Side-chain swaps in a nanobody against a DUF4935 protein

How does a binder grip a surface where charged and oily groups lie side by side? This mostly helical site, on a DUF4935 domain-containing protein from Methanomicrobia, mixes acids and bases with tyrosines and isoleucines. Covering the nonpolar parts risks stripping water from the charges next door.

Target sequence: MLIAETNWLESIALAQDSAAAYLLDLADSKKIEIAVPEYSIYEADGSLNRKLIKRAEKIDDALSLLGQIAQTTHYADLCEKGREILKELKKLTLDDRTEIKRVLDEIKSMVRIIPYTSDASTRAEIMFESSSPPFKVGDCRIYASILAFLELIKEEYDSIIFYTADKEDFDHSKIHEDLRNLGVEFMFDSGTCVERVER

Starting nanobody (VHH): EVQLVESGGGVVQPGGSLRLSCAASGFRMFPYGFSWVRQAPGKGPEWVSSIAASESGTLYADSVKGRFTISRDNSKNTLYLQMNSLRPEDTALYYCARDAGGRGRGSYDYSSQGTLVTVSS

Backbone model:
Amino acid sequence: MLIAETNWLESIALAQDSAAAYLLDLADSKKIEIAVPEYSIYEADGSLNRKLIKRAEKIDDALSLLGQIAQTTHYADLCEKGREILKELKKLTLDDRTEIKRVLDEIKSMVRIIPYTSDASTRAEIMFESSSPPFKVGDCRIYASILAFLELIKEEYDSIIFYTADKEDFDHSKIHEDLRNLGVEFMFDSGTCVERVER
Amino acid sequence: EVQLVESGGGVVQPGGSLRLSCAASGFRMFPYGFSWVRQAPGKGPEWVSSIAASESGTLYADSVKGRFTISRDNSKNTLYLQMNSLRPEDTALYYCARDAGGRGRGSYDYSSQGTLVTVSS
């Protein structure tokens, strides 16, 4: 069993990590089982769409700049060509909103969903309010969901791995201790995960 | 001036239905996430449901799953909660909130005042 979170989903949707994509291929072919927190899908949807909107806003700033430069007559023709390209790029950027939904829905069909329950929500709030790792409220919601899931599925799997690329938020002694006590391997690199699950 | 204004509360018999609305002004709802939260008399806030930029990211509390449906209409800048098969324990002040996105220290950066839902015979 491999448990992965928001960063894995984002890396697949952005096509930026071939090892992460290969892990999904292994899950689709049923060679491994991957579980993903429901909250991670919620978080990835929001994060990916915010990135598209921010990119569109930066394209608008570039369009405004080209409008200012075009007031100099010998730049006008080149600036107009540049504006045409940027307008097309903005349209393509905003059209990608439908692709994000499609990719996330496809991943959901290939993985086991770790539910975001009222219990997980309560545990995450206590964790956040007491300044416990992983500290940020979103990470606490993910981690609380994972802990509740591990308590439910104890003894169902010979091997359980928690994978996250987010060392800054998750690489803390308290989390290492929790996972060690549950018999869960903790990994920060998708290539290492591929090597481990193929063994 | 970001505002969230809810409506649709009232008194209903057990087994009945209500639809809550939350109108956003001063900002575009897309791509923000939103939540419904309720507070029963004498109790703390209880999270009910959340929706991300799309329906791919919907979440429900165990106590409402299968009975409540969260939705959004970005063209009307409005969030909805369809509440079916209502029970006396659903009696609470319901408010909508914009999720802070998990980057900040808080869960919500803006919230509405609340609309009362009373489920009684």
């Amino acid at each position: 069993m491999l448990i992965a979170e928001t960063n894995w989903l984002e890396s697949i949707a952005l096509a930026q990590d071939s090892a992460a994509a290969y892990l999904l291929d292994l899950a689709d072919s049923k060679k491994i089982e991957i579980a993903v927190p429901e909250y991670s899908i919620y978080e990835a949807d929001g994060s990916l769409n915010r990135k598209l909107i921010k990119r569109a806003e930066k394209i608008d700033d570039a369009l405004s700049l080209l409008g200012q430069i075009a007031q100099t007559t010998h730049y006008a023709d080149l600036c107009e060509k540049g504006r045409e390209i940027l307008k097309e790029l903005k349209k393509l950027t905003l059209d990608d909103r439908t692709e994000i939904k499609r990719v996330l829905d496809e991943i959901k069909s290939m993985v086991r969903i770790i539910p975001y329950t009222s219990d997980a929500s309560t545990r995450a709030e206590i964790m956040f309010e007491s300044s416990s790792p992983p500290f940020k409220v979103g990470d606490c919601r993910i981690y609380a969901s994972i802990l509740a899931f591990l308590e439910l599925i104890k003894e169902e799997y010979d091997s359980i791995i928690f994978y996250t690329a987010d060392k800054e938020d998750f690489d803390h002694s308290k989390i290492h201790e929790d996972l060690r006590n549950l018999g869960v391997e903790f990994m920060f690199d998708s290539g290492t995960c591929v090597e481990r699950v193929e063994r | 001036e970001v505002q969230l204004v809810e409506s649709g509360g009232g008194v209903v018999q057990p087994g009945g239905s209500l639809r809550l609305s939350c109108a956003a002004s001063g900002f575009r709802m897309f791509p923000y996430g939103f939540s419904w939260v309720r507070q029963a008399p004498g109790k703390g806030p209880e999270w009910v449901s959340s929706i991300a930029a799309s329906e791919s990211g919907t979440l429900y509390a165990d106590s409402v799953k299968g009975r409540f449906t969260i939705s959004r209409d970005n063209s009307k800048n409005t969030l909805y909660l369809q509440m079916n098969s209502l029970r006396p324990e659903d009696t609470a002040l319901y408010y909508c909130a914009r999720d802070a996105g998990g980057r900040g220290r808080g869960s919500y950066d803006y919230s509405s005042q609340g609309t009362l839902v009373t489920v009684s015979s």

All structures and binding effects here are computed predictions, not laboratory measurements. Numbering runs sequentially along each chain rather than by an antibody scheme. Each step makes its swaps in the parent sequence, the best binder so far.

Step 1. Binder R103 has no steady contact with the target. With R to G at position 103, would the complex be more or less stable? Prediction: About equally stable. Glycine makes no lasting contact either, so the arginine seems dispensable. The parent sequence stays.

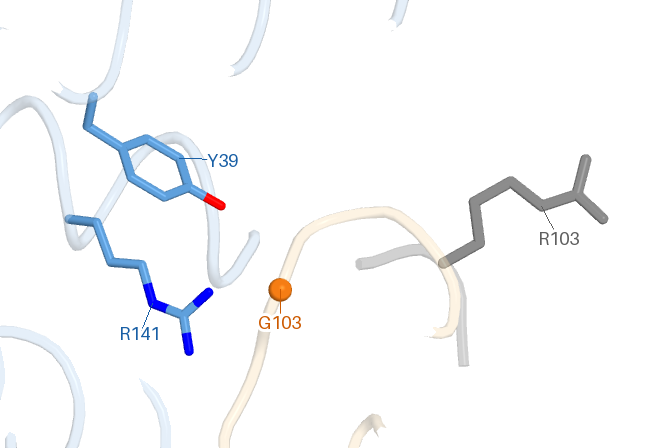
R to G at position 103 near target Y39 and R141, with the old binder laid onto the new pose (old side chain gray, new orange, target residues blue). Here and below, any dashes link polar atoms that lie close in one sampled model; a bond that most other predictions lack is treated as absent in the text.

Step 2. Binder F30 rests against target N49, I53 and R97, binder L59 against target E38, Y39, Y42 and Y116, and binder G101 grazes target R50. Do F to T at position 30, L to M at position 59 and G to N at position 101 improve binding? Prediction: Yes, greatly, and this becomes the parent sequence. T30 only brushes target R97, while M59 and N101 keep the same neighbors. Binder P31 and Y32 gain contacts with target R50, and binder F34 gains a backbone hydrogen bond to target Y42, though some contacts elsewhere lapse. This step alone cannot divide the credit.

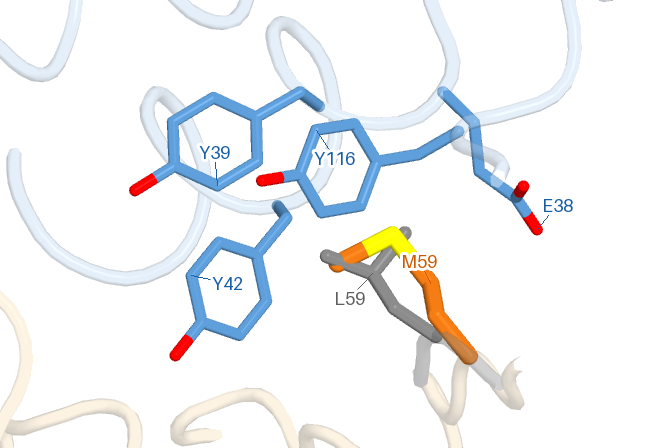
L to M at position 59, with target E38, Y39, Y42 and Y116.

Step 3. Binder T30 brushes target R97, binder G104 has no steady partner, and binder S107 hydrogen-bonds to target E125 and R141. Is affinity likely to rise or fall with T to D at position 30, G to E at position 104 and S to W at position 107? Prediction: Likely to fall. D30 forms a salt bridge with target R97, and W107 spreads over target A124, E125, F128, V137 and R141. Losing the serine's bond to target E125 may outweigh these additions.

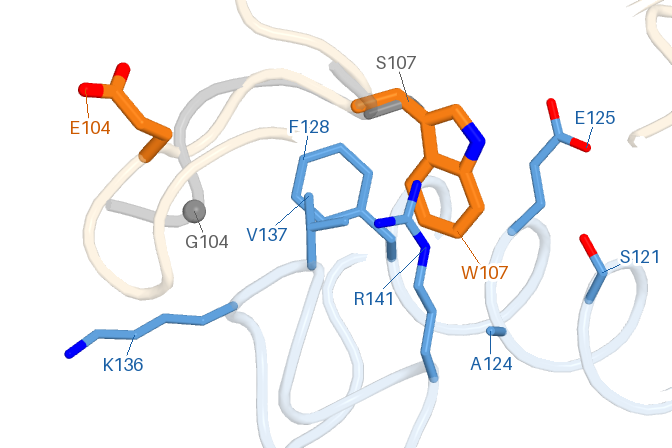
S to W at position 107 and G to E at position 104, with target E125, F128, V137 and R141.

Step 4. Binder S56 lies against target K101, binder G104 is free, and binder G106 skims target F128 and V137. Do S to M at position 56, G to R at position 104 and G to N at position 106 make binding worse? Prediction: Yes, far worse. M56 still meets target K101, and R104 reaches target F128 and F135. Replacing two glycines may strain the loop.

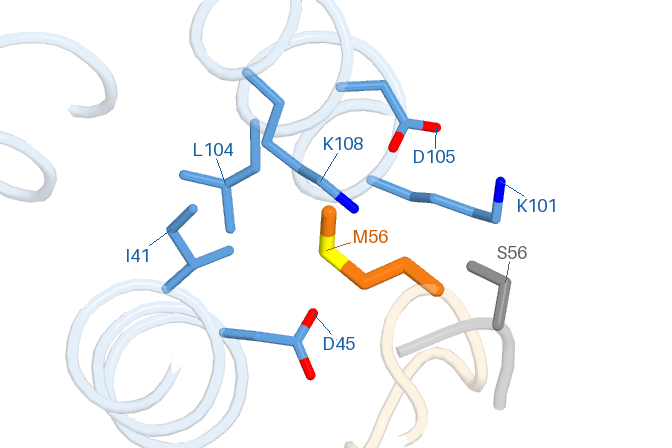
S to M at position 56, with target K101, L104 and D105.

Step 5. Binder M59, in CDR2, sits among target E38, Y39, Y42 and Y116. Would M to L at position 59 leave the complex more or less stable? Prediction: Much less stable. Leucine touches the same residues, but binder F34 and S54 lose backbone hydrogen bonds to target Y42 and D45, respectively. Flexible, unbranched methionine probably seats the interface better, which suggests it contributes to the gain in step 2.

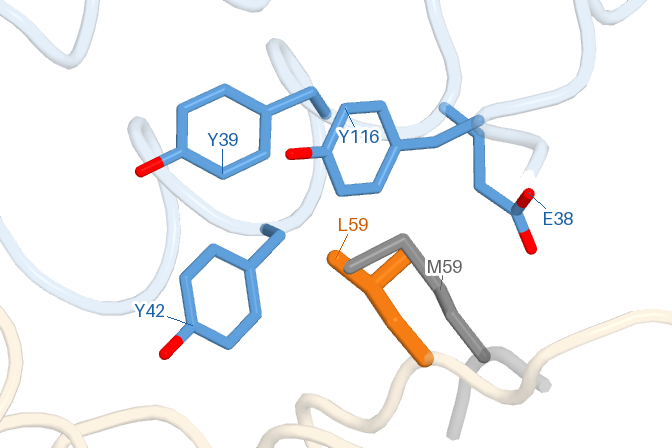
M to L at position 59, with target E38, Y39, Y42 and Y116.

Step 6. Binder S54 makes side-chain and backbone hydrogen bonds with target D45 and touches target K101. Is S to A at position 54 an improvement? Prediction: No, a large regression. Only the backbone bond survives. The swap removes just a hydroxyl, so that group's bond to the target carboxylate probably matters.

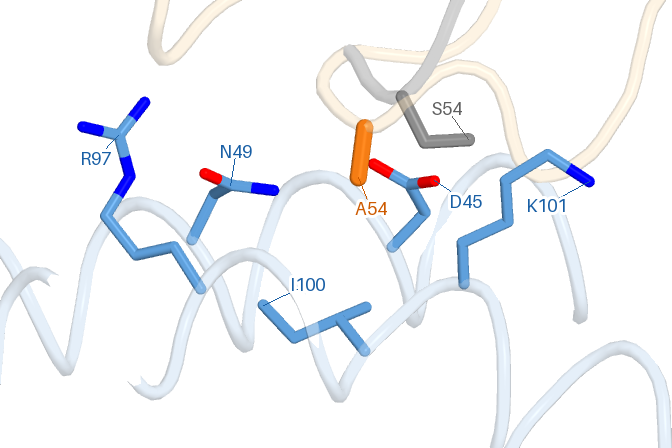
S to A at position 54, with target D45 and K101.

Step 7. Binder T30 and I51 lightly touch target R97 and Y42, respectively, and binder S56 meets target K101. Is affinity likely to be gained or lost with T to G at position 30, I to F at position 51 and S to D at position 56? Prediction: A large loss is likely. The binder cannot be placed reliably, so no contacts are available to explain it.

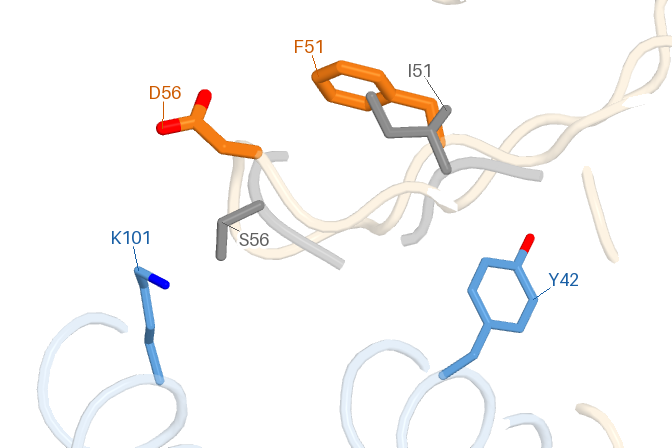
S to D at position 56 and I to F at position 51, with target Y42 and K101.

Step 8. Binder P31, in CDR1, nestles against target N49, R50 and I53. Binder T58 grazes target E38, and binder G104 is free. Is a variant with P to S at position 31, T to K at position 58 and G to W at position 104 worse than the parent sequence? Prediction: Yes, much worse. S31 loses target N49 and a backbone bond to target R50, while K58 and W104 make only glancing contacts. Lost proline rigidity or lost glycine flexibility could be responsible.

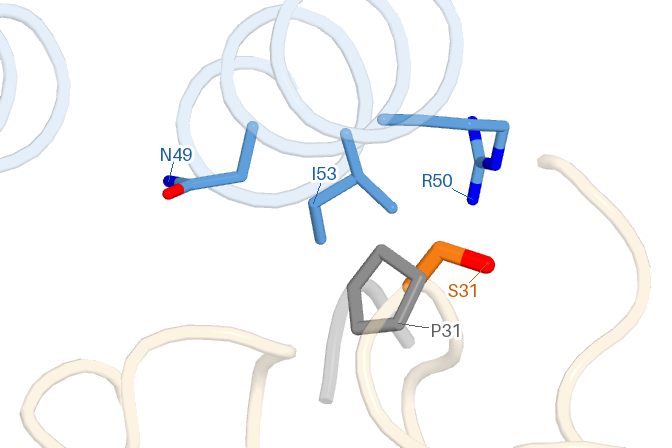
P to S at position 31, with target N49, R50 and I53.

Step 9. Binder F34, M59 and D99 all engage target Y42. Would F to M at position 34, M to V at position 59 and D to Y at position 99 make the complex more or less stable? Prediction: Far less stable. No dependable binding arrangement emerges, perhaps because several partners of that tyrosine change at once.

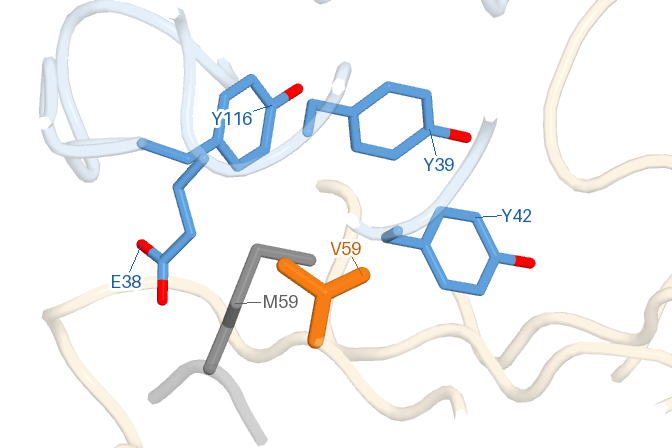
M to V at position 59, with target E38, Y39, Y42 and Y116.

Step 10. Binder Y32 leans on target R50. Does Y to W at position 32 improve binding? Prediction: No, it is neither better nor worse. Tryptophan meets the same arginine, so either aromatic ring seems to serve. The parent sequence keeps tyrosine.

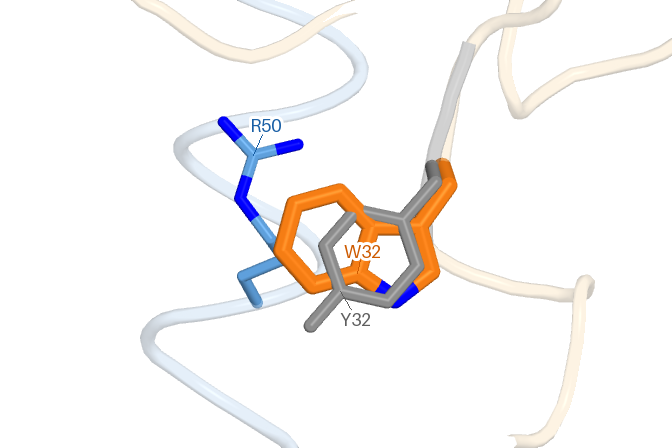
Y to W at position 32, with target R50.

Step 11. Binder A53 contacts target D45 and N49, binder M59 lies among the target's tyrosines, and binder R105 skims target F128. Is affinity likely to rise or fall with A to R at position 53, M to L at position 59 and R to P at position 105? Prediction: Likely to fall sharply. The binder's placement becomes uncertain. Leucine is costly alone in step 5, so the effect of the other swaps is unclear.

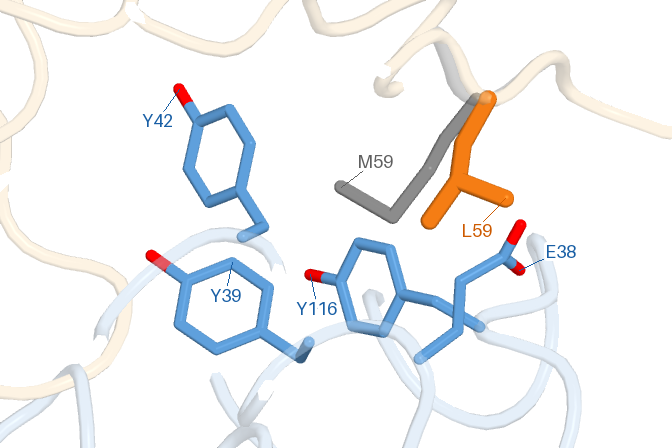
M to L at position 59, laid onto the parent's pose, with target E38, Y39, Y42 and Y116.

Step 12. Binder F34 and S54 hydrogen-bond to target Y42 and D45, respectively, and binder Y108 grazes target R141. Do F to Y at position 34, S to I at position 54 and Y to F at position 108 worsen binding? Prediction: Yes, greatly. The binder shifts, and its E55 and S56 bond to target D45 while its P31 and Y32 let go of target R50. The missing serine hydroxyl plausibly contributes, as in step 6.

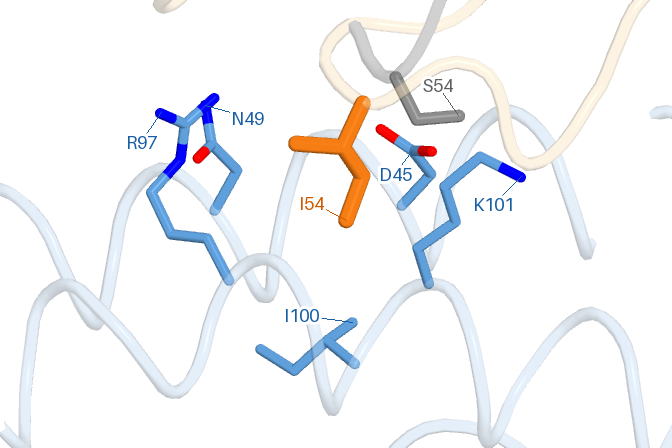
S to I at position 54, with target D45, N49 and I100.

Step 13. Binder A52 sits against target Y42 and D45. With A to D at position 52, would the complex be more or less stable? Prediction: Much less stable. No trustworthy placement results. A carboxylate so near target D45 probably repels it.

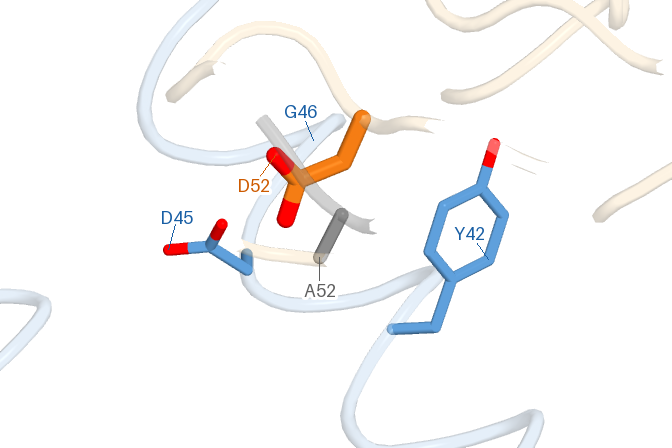
A to D at position 52, with target Y42, D45 and G46.

Step 14. Binder G104 has no lasting target contact. Is G to I at position 104 an improvement? Prediction: No, a large regression. Isoleucine merely brushes target F128, so contacts do not explain the drop. Every variant replacing this glycine fares worse, suggesting that the loop needs its backbone freedom.

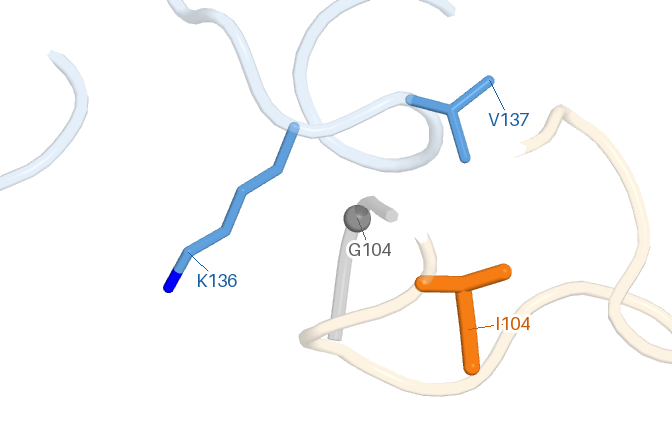
G to I at position 104, with target K136 and V137.

Step 15. Binder A53 touches target N49 and shares a backbone hydrogen bond with target D45. Is A to L at position 53 likely to gain or lose affinity? Prediction: Likely to lose a great deal. Leucine reaches target G46, N49 and R50, but binder P31 and Y32 lose their packing against that arginine. The extra bulk seems to crowd out CDR1.

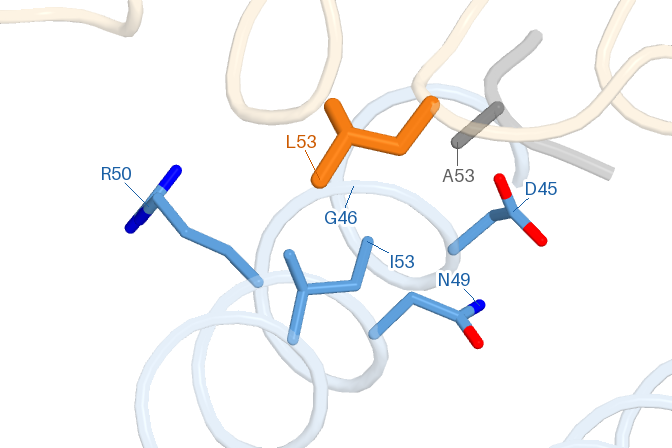
A to L at position 53, with target G46, N49 and R50.

Step 16. Binder A52 offers only a methyl group to target Y42 and D45. Does A to F at position 52 make binding worse? Prediction: No, it is better, and this becomes the parent sequence. The ring keeps both partners and adds target I41, while binder D99 gains a salt bridge to target R141. Burying more nonpolar surface probably outweighs the packing lost elsewhere, against target K101 and Y39.

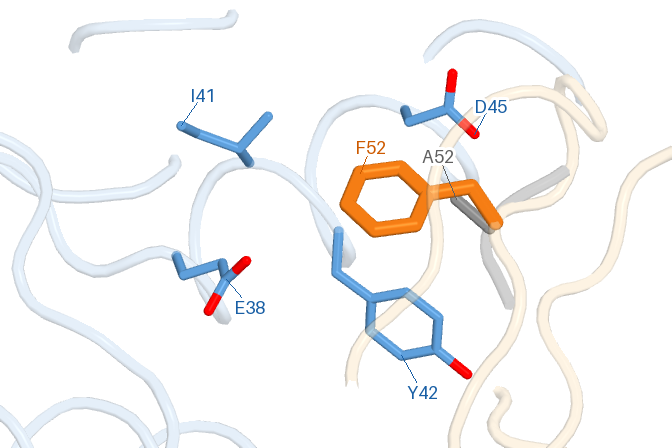
A to F at position 52, with target I41, Y42 and D45.

Step 17. Binder S50 rests on target Y42, binder T58 grazes target E38, and binder G106 skims target F128 and V137. Would S to R at position 50, T to E at position 58 and G to E at position 106 make the complex more or less stable? Prediction: Far less stable. The binder finds no convincing position. Arginine may crowd target Y42, or glutamate may repel target E38.

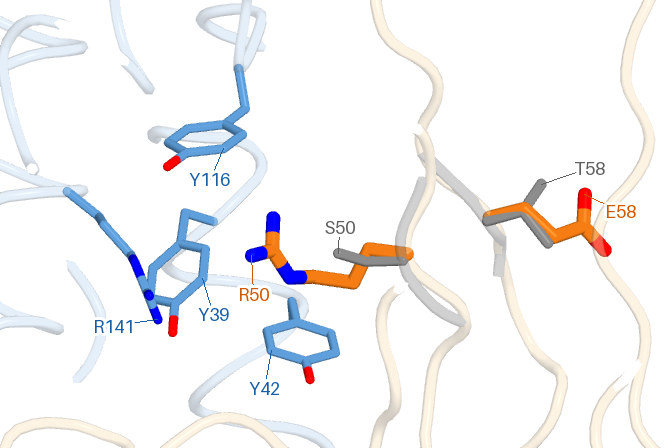
S to R at position 50 and T to E at position 58, with target Y39, Y42, Y116 and R141.

Step 18. Binder M59 now contacts target E38, Y42 and Y116. Does M to R at position 59 improve binding? Prediction: No, a large regression. The bound arrangement is uncertain. Despite the nearby glutamate, this largely aromatic patch probably cannot repay the cost of burying a charge.

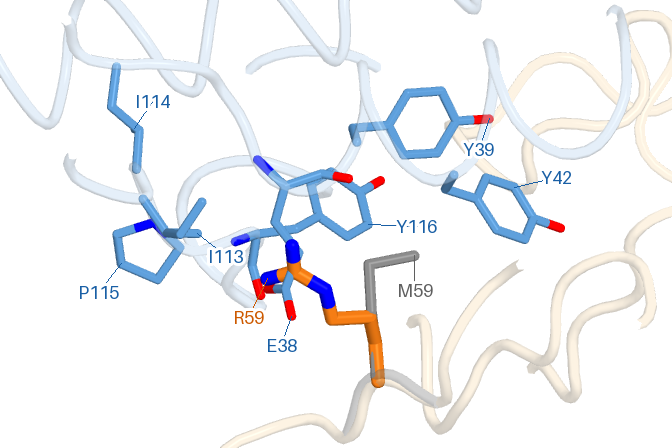
M to R at position 59, laid onto the parent's pose, with target E38, Y39, Y42 and Y116.

The best design comes from step 16. It carries T30, F52, M59 and N101, has a confidently modelled interface, and is predicted to bind far better than the start.

Final sequence: EVQLVESGGGVVQPGGSLRLSCAASGFRMTPYGFSWVRQAPGKGPEWVSSIFASESGTMYADSVKGRFTISRDNSKNTLYLQMNSLRPEDTALYYCARDANGRGRGSYDYSSQGTLVTVSS

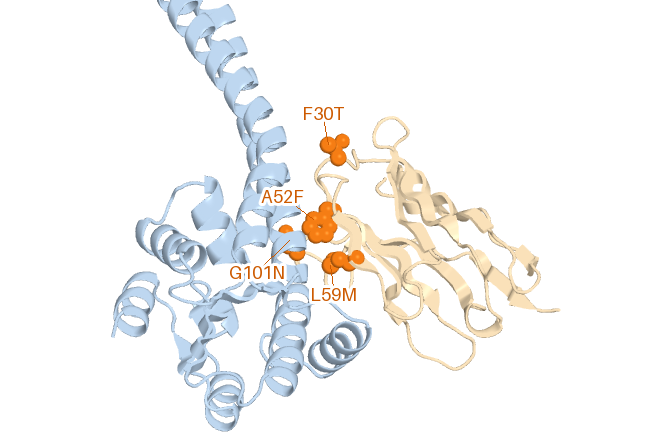
The whole final complex, target pale blue and binder pale orange, with side chains that differ from the start as orange spheres.

What does this target want from a binder? The predictions favor a close fit of CDR2 around target Y42 and D45: a nonpolar ring at binder position 52, a small residue at 53, a serine hydroxyl at 54 and flexible methionine at 59. Around these, binder P31 and an aromatic residue at 32 hold target R50, binder W47 covers target Y116, and binder D99 links target Y42 and R141. The predictions also favor keeping glycine at binder position 104 and avoiding an acid at 52, bulk at 53, and branching or positive charge at 59.